# Reading a nanobody interface, side chain by side chain

Our target was a heavy-metal-associated domain-containing protein from Bacillota.

Target sequence: MNKILLINRLNPDDVSEERHRIFFMIGDMKNPDTENKLIDVLHNSNLIEAQDLVLKYNGIELYITIKDIPTIVKLLCDNGFSIYGVYHPYNPEG

Starting nanobody, numbered sequentially along the chain: QVQLQESGGGLVQPGGSLRLSCAASGFTVIDNDMYWVRQAPGEGREWVSVIKAGPGPTYYADSVKGRFTIARDNVKNTLYLLMDSLKSDDTAVYYCAALIWSPEDDGYRFHWGQGTQVTVSS

Predicted starting complex, target first:
Amino acid sequence: MNKILLINRLNPDDVSEERHRIFFMIGDMKNPDTENKLIDVLHNSNLIEAQDLVLKYNGIELYITIKDIPTIVKLLCDNGFSIYGVYHPYNPEG
Amino acid sequence: QVQLQESGGGLVQPGGSLRLSCAASGFTVIDNDMYWVRQAPGEGREWVSVIKAGPGPTYYADSVKGRFTIARDNVKNTLYLLMDSLKSDDTAVYYCAALIWSPEDDGYRFHWGQGTQVTVSS
């Protein structure tokens, strides 16, 4: 049984430097070429710290500010990725 | 307990060769995607190569194709980067990285070594 994704609401008015775990649901992640290109694009962008990236089976989780989200969306779209959702996951246990 | 320790960097003349090593502990190199990434002075990070888990394929950045070879020794639990035909723009700190399952994050997280300096100059 797949784990249910629990989310917090995003506040688009949050212009602070506070970082949050933000999940980007990416299409075609079962294709290893998509996975490799995603990692390559994000690492080469220098928009994120190396340790701030968590790869999941259906996308990628980044530790970024809320105001970084549009920049990441543009980067991914410009490089041909399909984004199906952007979420602030809530994890009730560690 | 995951540890990655790079070695084998140094000063080499253009056209020369080096072999970088990355000794791994706390996980097995065969079971995880393994990467080489480099960072030149004043530049961002550039991924160089990956060897995928299991009998998986290798991939290379265009800038190093035909000159660099990623390999591993599963008995020694060590990743290698064999660099031939080195050019001055290969000068960088080279990092070994592993993509390892994190139950806490319900996903794969990168673990990085300290890096080893490669300098290509006349």
């Amino acid at each position: 049984m797949n784990k249910i994704l629990l989310i917090n609401r995003l506040n688009p008015d949050d212009v602070s430097e506070e970082r949050h775990r933000i999940f980007f649901m990416i299409g075609d992640m079962k294709n290893p070429d998509t996975e490799n290109k995603l990692i390559d694009v994000l690492h080469n962008s220098n928009l994120i710290e190396a340790q701030d990236l968590v790869l999941k089976y259906n996308g990628i989780e980044l530790y970024i500010t809320i105001k970084d989200i549009p920049t990441i969306v543009k980067l991914l779209c410009d490089n041909g990725f399909s984004i199906y959702g952007v979420y602030h996951p809530y994890n009730p246990e560690g | 307990q995951v540890q990655l320790q790079e070695s084998g960097g140094g000063l080499v003349q253009p056209g020369g060769s080096l072999r970088l090593s990355c000794a791994a502990s706390g996980f097995t190199v065969i079971d995880n995607d393994m990467y080489w990434v480099r960072q030149a002075p004043g530049e961002g990070r550039e991924w160089v190569s990956v060897i995928k888990a299991g009998p998986g394929p290798t991939y290379y950045a265009d800038s190093v194709k035909g000159r660099f070879t990623i390999a591993r020794d599963n008995v020694k639990n060590t990743l290698y980067l064999l660099m031939d035909s080195l050019k001055s723009d290969d000068t960088a700190v080279y990092y070994c990285a592993a993509l390892i399952w994190s139950p806490e994050d319900d996903g794969y997280r990168f673990h990085w070594g300290q890096g080893t300096q490669v300098t290509v100059s006349s």

Every structure and outcome here came from computation, and none was measured.

## CDR3 along the target's strand

We began in the binder's CDR3 loop with R109->I, and computed binding stayed about level. The arginine had hydrogen-bonded to the backbone of target Q51. Isoleucine, which has no polar side-chain atoms, rested against target V54 instead, and several contacts elsewhere rearranged. A hydrophobic contact may have made up for the lost polar one. The parent sequence, meaning the best design so far and the basis for each new mutation, kept its arginine.

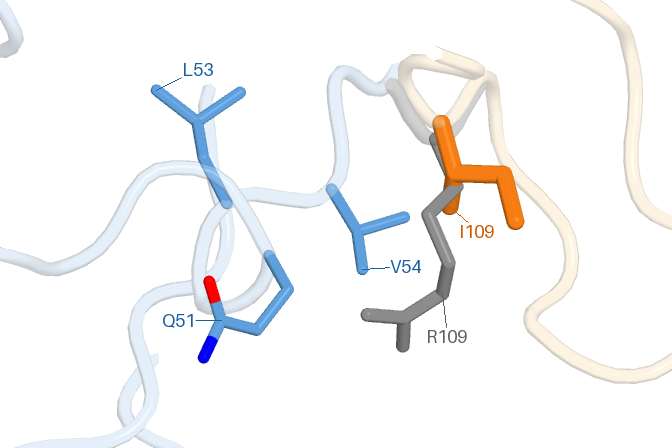
R109->I beside target Q51, L53 and V54, with the old side chain in gray, the new one in orange and the target's residues in blue. Here and below, any dashes link polar atoms that lie close in one sampled model; the text goes by what most predictions agree on, which may be fewer bonds.

Two residues earlier in the loop came G107->I, and the modelled interaction got far weaker. The glycine had only grazed V54, L55 and K56 on a strand of the target. With isoleucine, the binder could not be placed reliably, so we had no new contacts to inspect. A reasonable inference was that the loop ran too close to the strand to fit a bulky side chain. Glycine stayed.

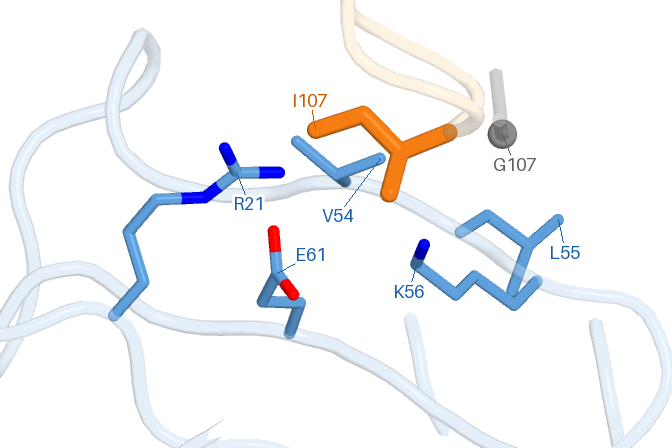
G107->I laid onto the parent's pose, with target R21, V54, L55, K56 and E61.

## CDR1 and the target's helix

With Y35->R, in CDR1, computed binding went up sharply. The tyrosine had leaned on I39 in a target helix. Arginine instead formed a salt bridge with target E35 and a hydrogen bond to target N36. Its positive charge plausibly suited this spot, where the acidic target E35 had started out close to the binder's own acidic D33.

The pose shifted as well. In the binder's framework, R45 moved its backbone hydrogen bond from target N46 to N44 and left target A50. Binder W47 moved its own from target N44 to D40 and settled against target N36. The gain may therefore have reflected both the charge pair and the new seating. This design became the parent sequence.

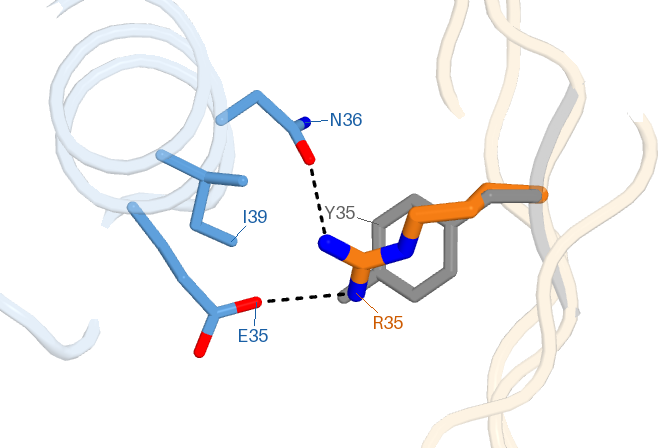
Y35->R with the old binder laid onto the new pose, near target E35, N36 and I39.

Also in CDR1, I30->G made no real difference to the modelled interaction. Neither isoleucine nor glycine held a lasting contact with the target, so removing the side chain apparently took nothing from the interface. The mutation was not carried forward.

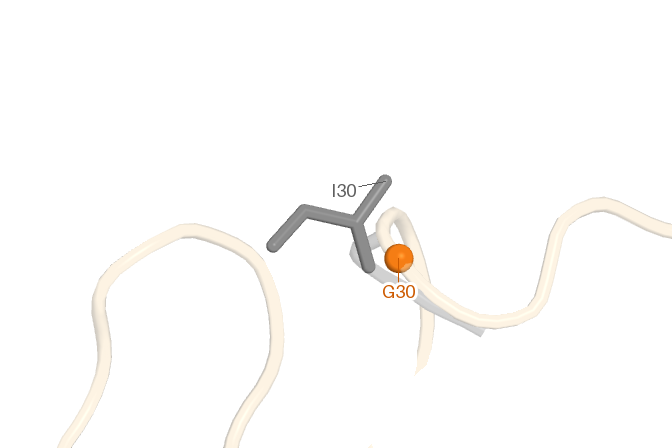
I30->G, with no target residue near enough to draw.

## Around the CDR3 and CDR1 loops

The next design carried E104->T in CDR3, and computed binding held steady. The glutamate had no regular partner on the target, and threonine merely brushed target R21. So light a touch seemed to add little, and the parent sequence stood.

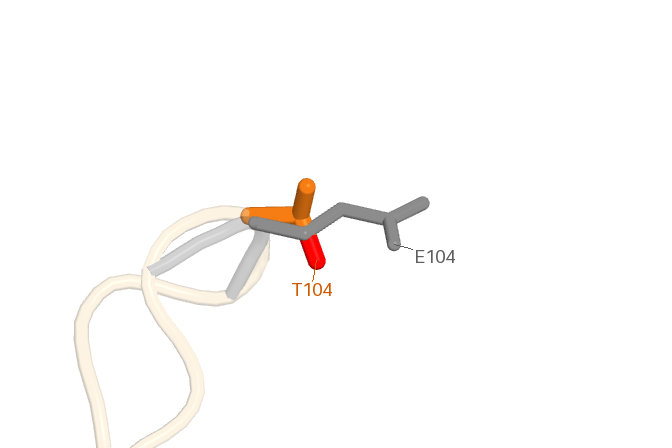
E104->T, with no target residue within drawing range.

Then came G107->L, for which computed binding went down steeply. Where glycine had skimmed target V54, L55 and K56, leucine left no dependable model of the complex. Leucine branches farther from the backbone than isoleucine does, so the position of the branch was probably not the issue. The design was set aside.

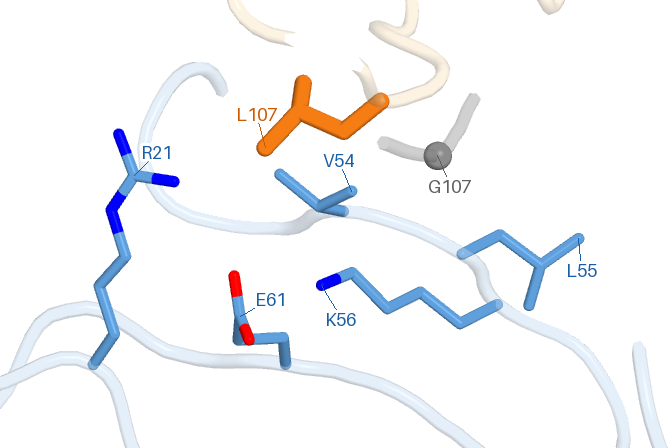
G107->L superimposed on the parent's pose, among target R21, V54, L55, K56 and E61.

Over in CDR1, T28->S left the modelled interaction much as it was. This mutation removed a methyl group and kept the hydroxyl, at a position where neither residue engaged the target consistently. Threonine remained.

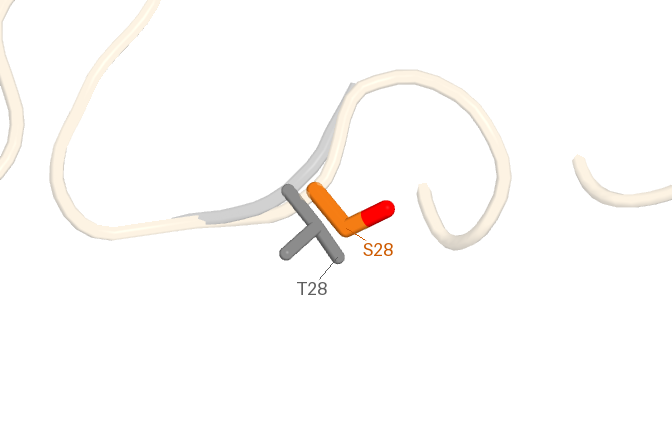
T28->S, with no target residue close enough to appear.

## CDR3 at the strand edge

At Y108->F, computed binding was essentially unchanged. The backbone of binder Y108 had hydrogen-bonded to the backbone of target L55, and phenylalanine preserved that bond. The tyrosine hydroxyl thus looked dispensable, although removing it brought no advantage and the parent sequence kept it.

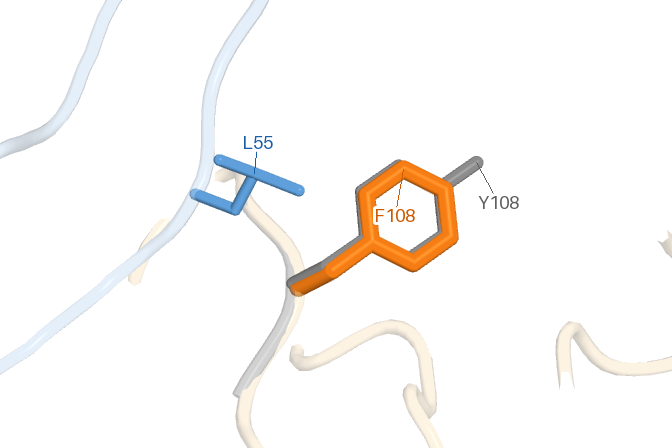
Y108->F next to target L55.

The modelled interaction also held its level with D106->G. In the parent sequence the aspartate made only glancing contact with target K56, and glycine did the same. You might have expected an acid beside a lysine to matter, but the two had not formed a steady salt bridge. This mutation was not kept.

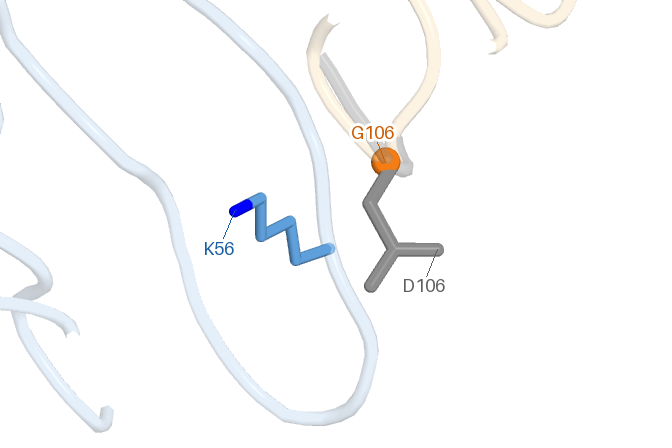
D106->G next to target K56.

Its neighbour was changed in D105->S, and computed binding scarcely moved. This aspartate did have a salt bridge, to target R21, along with a contact with target V54 and a backbone hydrogen bond to target K56. Serine lost the salt bridge and retained the rest. That suggested the charge pair contributed little overall, perhaps because pairing charges also costs them some of their contact with water. Aspartate stayed.

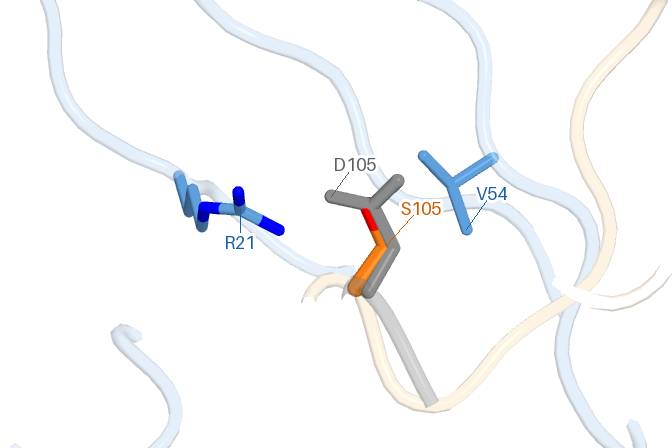
D105->S with target R21 and V54.

Y108->P made the modelled interaction much weaker. The tyrosine's main-chain bond to target L55 gave way to a complex too uncertain to interpret. Proline has no backbone NH to donate and restricts the shape of the chain, and either property could have disrupted pairing with the target strand. The design was dropped.

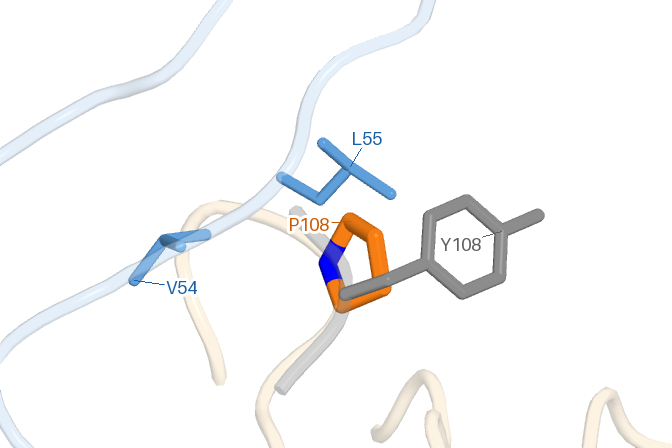
Y108->P with target V54 and L55.

## CDR3 and the hydrophobic patch between helix and strand

Farther along CDR3, F110->W sent computed binding down. The phenylalanine had lain against both I39 on the target helix and L53 just before the target strand. Tryptophan kept only I39. Meanwhile, binder R35 switched its salt bridge from target E35 to D40. The larger ring seemed to fit this patch less well and may have nudged the neighbouring contacts, and the parent sequence retained phenylalanine.

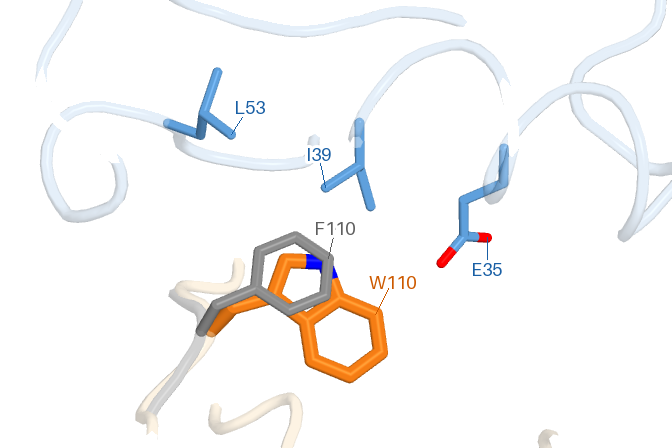
F110->W among target E35, I39 and L53.

Another aromatic exchange in the loop, W101->F, had no appreciable effect on computed binding. Neither ring found a persistent partner on the target, which probably explained why ring size mattered so little here. Tryptophan was retained.

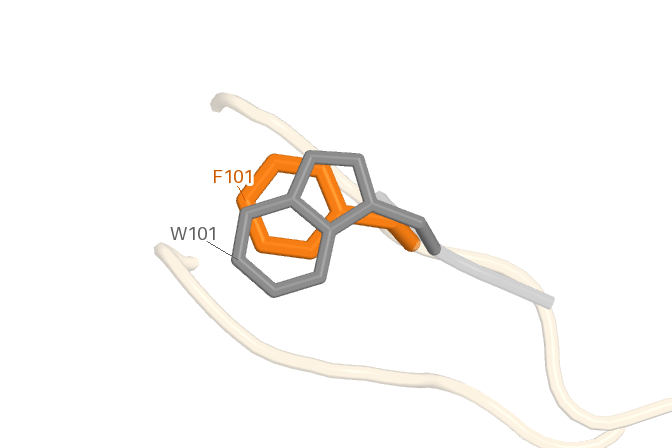
W101->F, with no target residue near enough to show.

When the design carried L99->Y, near the start of CDR3, the modelled interaction got weaker. Leucine had contacted target L55, while tyrosine reached target I39 and L53 as well. But binder F110 lost its packing against those same residues, I39 and L53, while gaining target H43, and binder D105 lost its salt bridge to target R21.

The new ring had thus largely taken over a neighbour's contacts. It also brought a hydroxyl toward a hydrophobic surface, which may have been costly. The salt bridge was a less likely cause, given what we had seen with D105->S. The mutation was discarded.

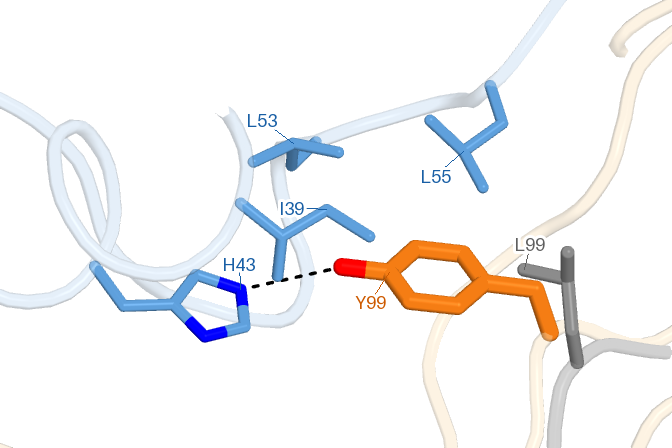
L99->Y among target I39, H43, L53 and L55.

## The middle of CDR3

Computed binding went down with Y108->V. Valine kept the backbone hydrogen bond to target L55, so that bond alone could not account for the result. Nearby, binder L99 lost contact with target L55 and binder F110 picked it up. Since phenylalanine had been tolerated at binder position 108, an aromatic ring there may have helped organize the surrounding side chains. Tyrosine stayed.

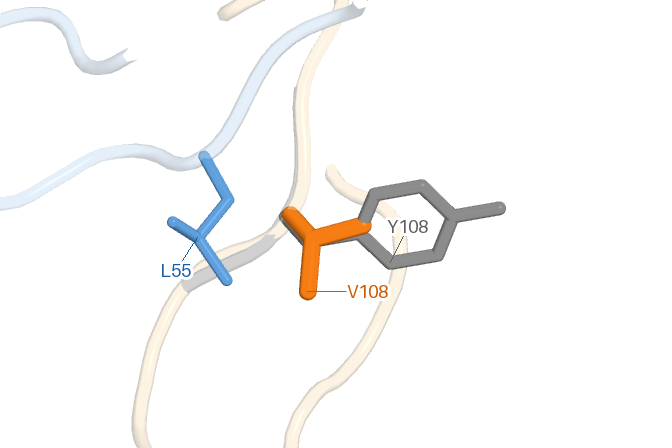
Y108->V beside target L55.

Next was G107->K, and the modelled interaction weakened greatly. Glycine's light contact with target V54, L55 and K56 was replaced by no trustworthy arrangement at all. A flexible, charged side chain had now fared like the hydrophobic ones. That pointed to a lack of room, or to a backbone shape that glycine adopts most easily, and the parent sequence was unchanged.

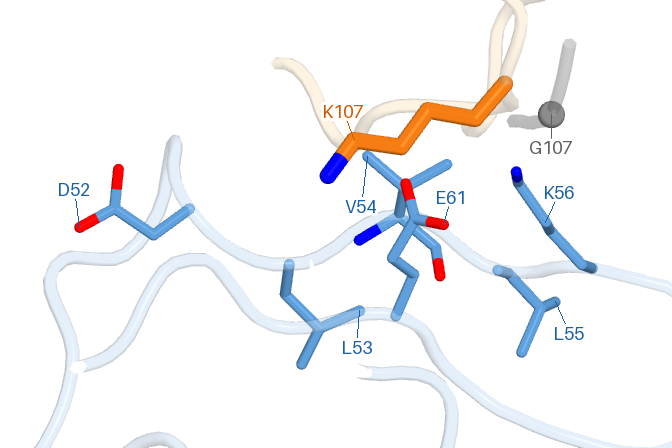
G107->K laid onto the parent's pose, alongside target D52 through K56 and E61.

A charge reversal, E104->R, left computed binding about where it had been. Arginine, like the glutamate before it, made no sustained contact with the target. Acidic, neutral and basic residues had all behaved alike here, and glutamate remained.

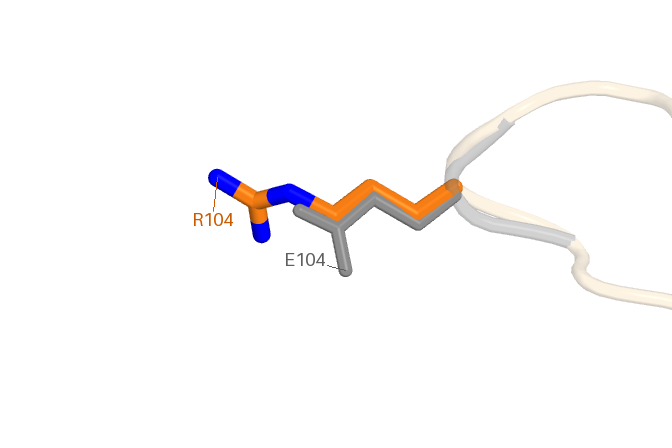
E104->R, with no target residue close enough to include.

## The base of CDR3, and CDR2

With L99->F, the modelled interaction got stronger. Phenylalanine extended the leucine's contact with target L55 to take in target I39 and L53. Binder F110 gave up target I39 but gained target H43 and A50, and binder D105 added a backbone hydrogen bond to target R21.

Tyrosine had reached the same target residues from this position, yet had lowered computed binding. The two rings differ only by a hydroxyl, so the patch appeared to prefer a wholly nonpolar one. Phenylalanine also let binder F110 stay in touch with target L53, which may have helped. This design became the parent sequence.

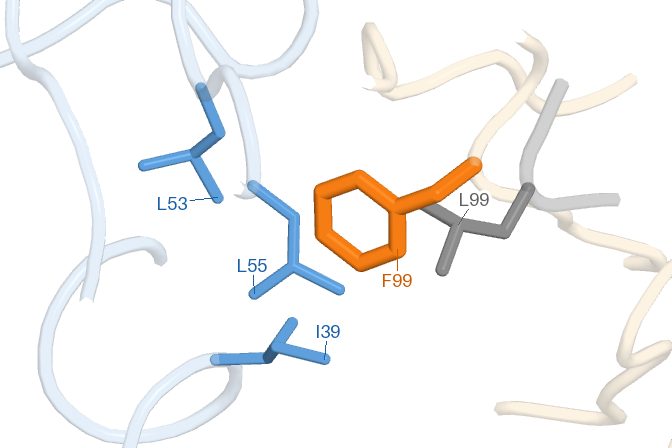
L99->F among target I39, L53 and L55.

In CDR2, A53->S produced no clear change in computed binding. Neither alanine nor serine stayed in contact with the target. Elsewhere, binder D105 lost its backbone hydrogen bond to target R21, and binder R109 came near that same positively charged residue, with no evident net cost. The mutation was not adopted.

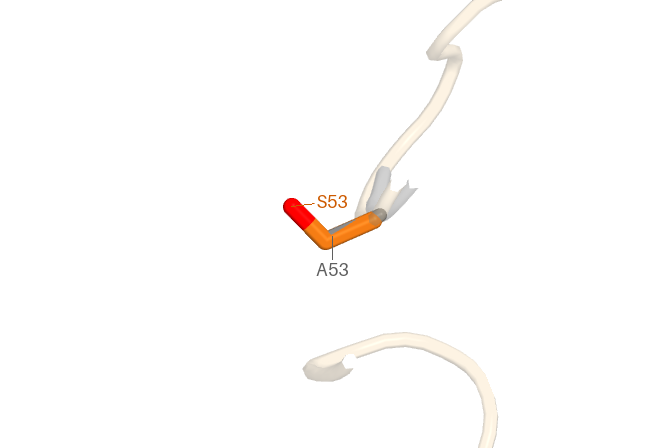
A53->S, with no target residue in drawing distance.

## The whole interface

The best design carried Y35->R/L99->F. Its computed binding was far stronger than that of the starting nanobody, and its interface was predicted with confidence.

Final sequence: QVQLQESGGGLVQPGGSLRLSCAASGFTVIDNDMRWVRQAPGEGREWVSVIKAGPGPTYYADSVKGRFTIARDNVKNTLYLLMDSLKSDDTAVYYCAAFIWSPEDDGYRFHWGQGTQVTVSS

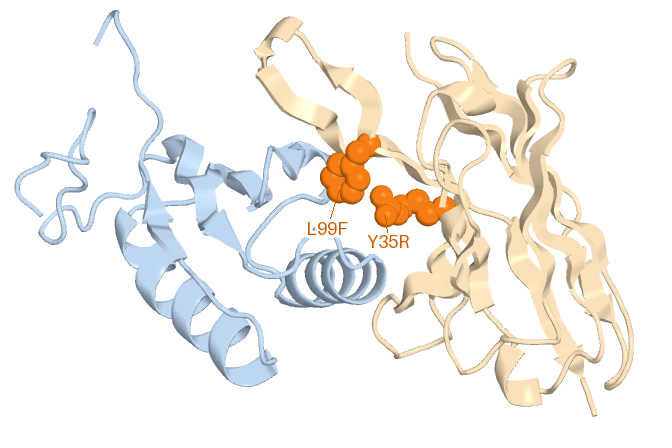
The whole final complex, with the target in pale blue, the binder in pale orange and the side chains of Y35->R/L99->F as orange spheres.

So what did this target want from a binder? At its helix, the predictions favored arginine at binder position 35, long and positively charged, reaching target E35 and N36. On the hydrophobic patch of target I39, L53 and L55, they favored phenylalanine at binder position 99, with binder F110 lying against target H43 and A50 and pairing its backbone with target L53. The binder's framework residues R45, W47 and W112 and its CDR2 residue Y59 also contacted the target, though no mutation tested them.

Along the target strand, the predictions favored glycine at binder position 107 and an aromatic residue at 108 whose backbone could bond to target L55. Binder positions 105 and 109 touched the target but tolerated the uncharged replacements tried, while mutations at 28, 30, 53, 101, 104 and 106 made little difference.

The changes to avoid, by these predictions, were above all a bulky side chain at binder position 107 or proline at 108. Valine at 108, tryptophan at 110 and tyrosine at 99 also weakened the modelled interaction.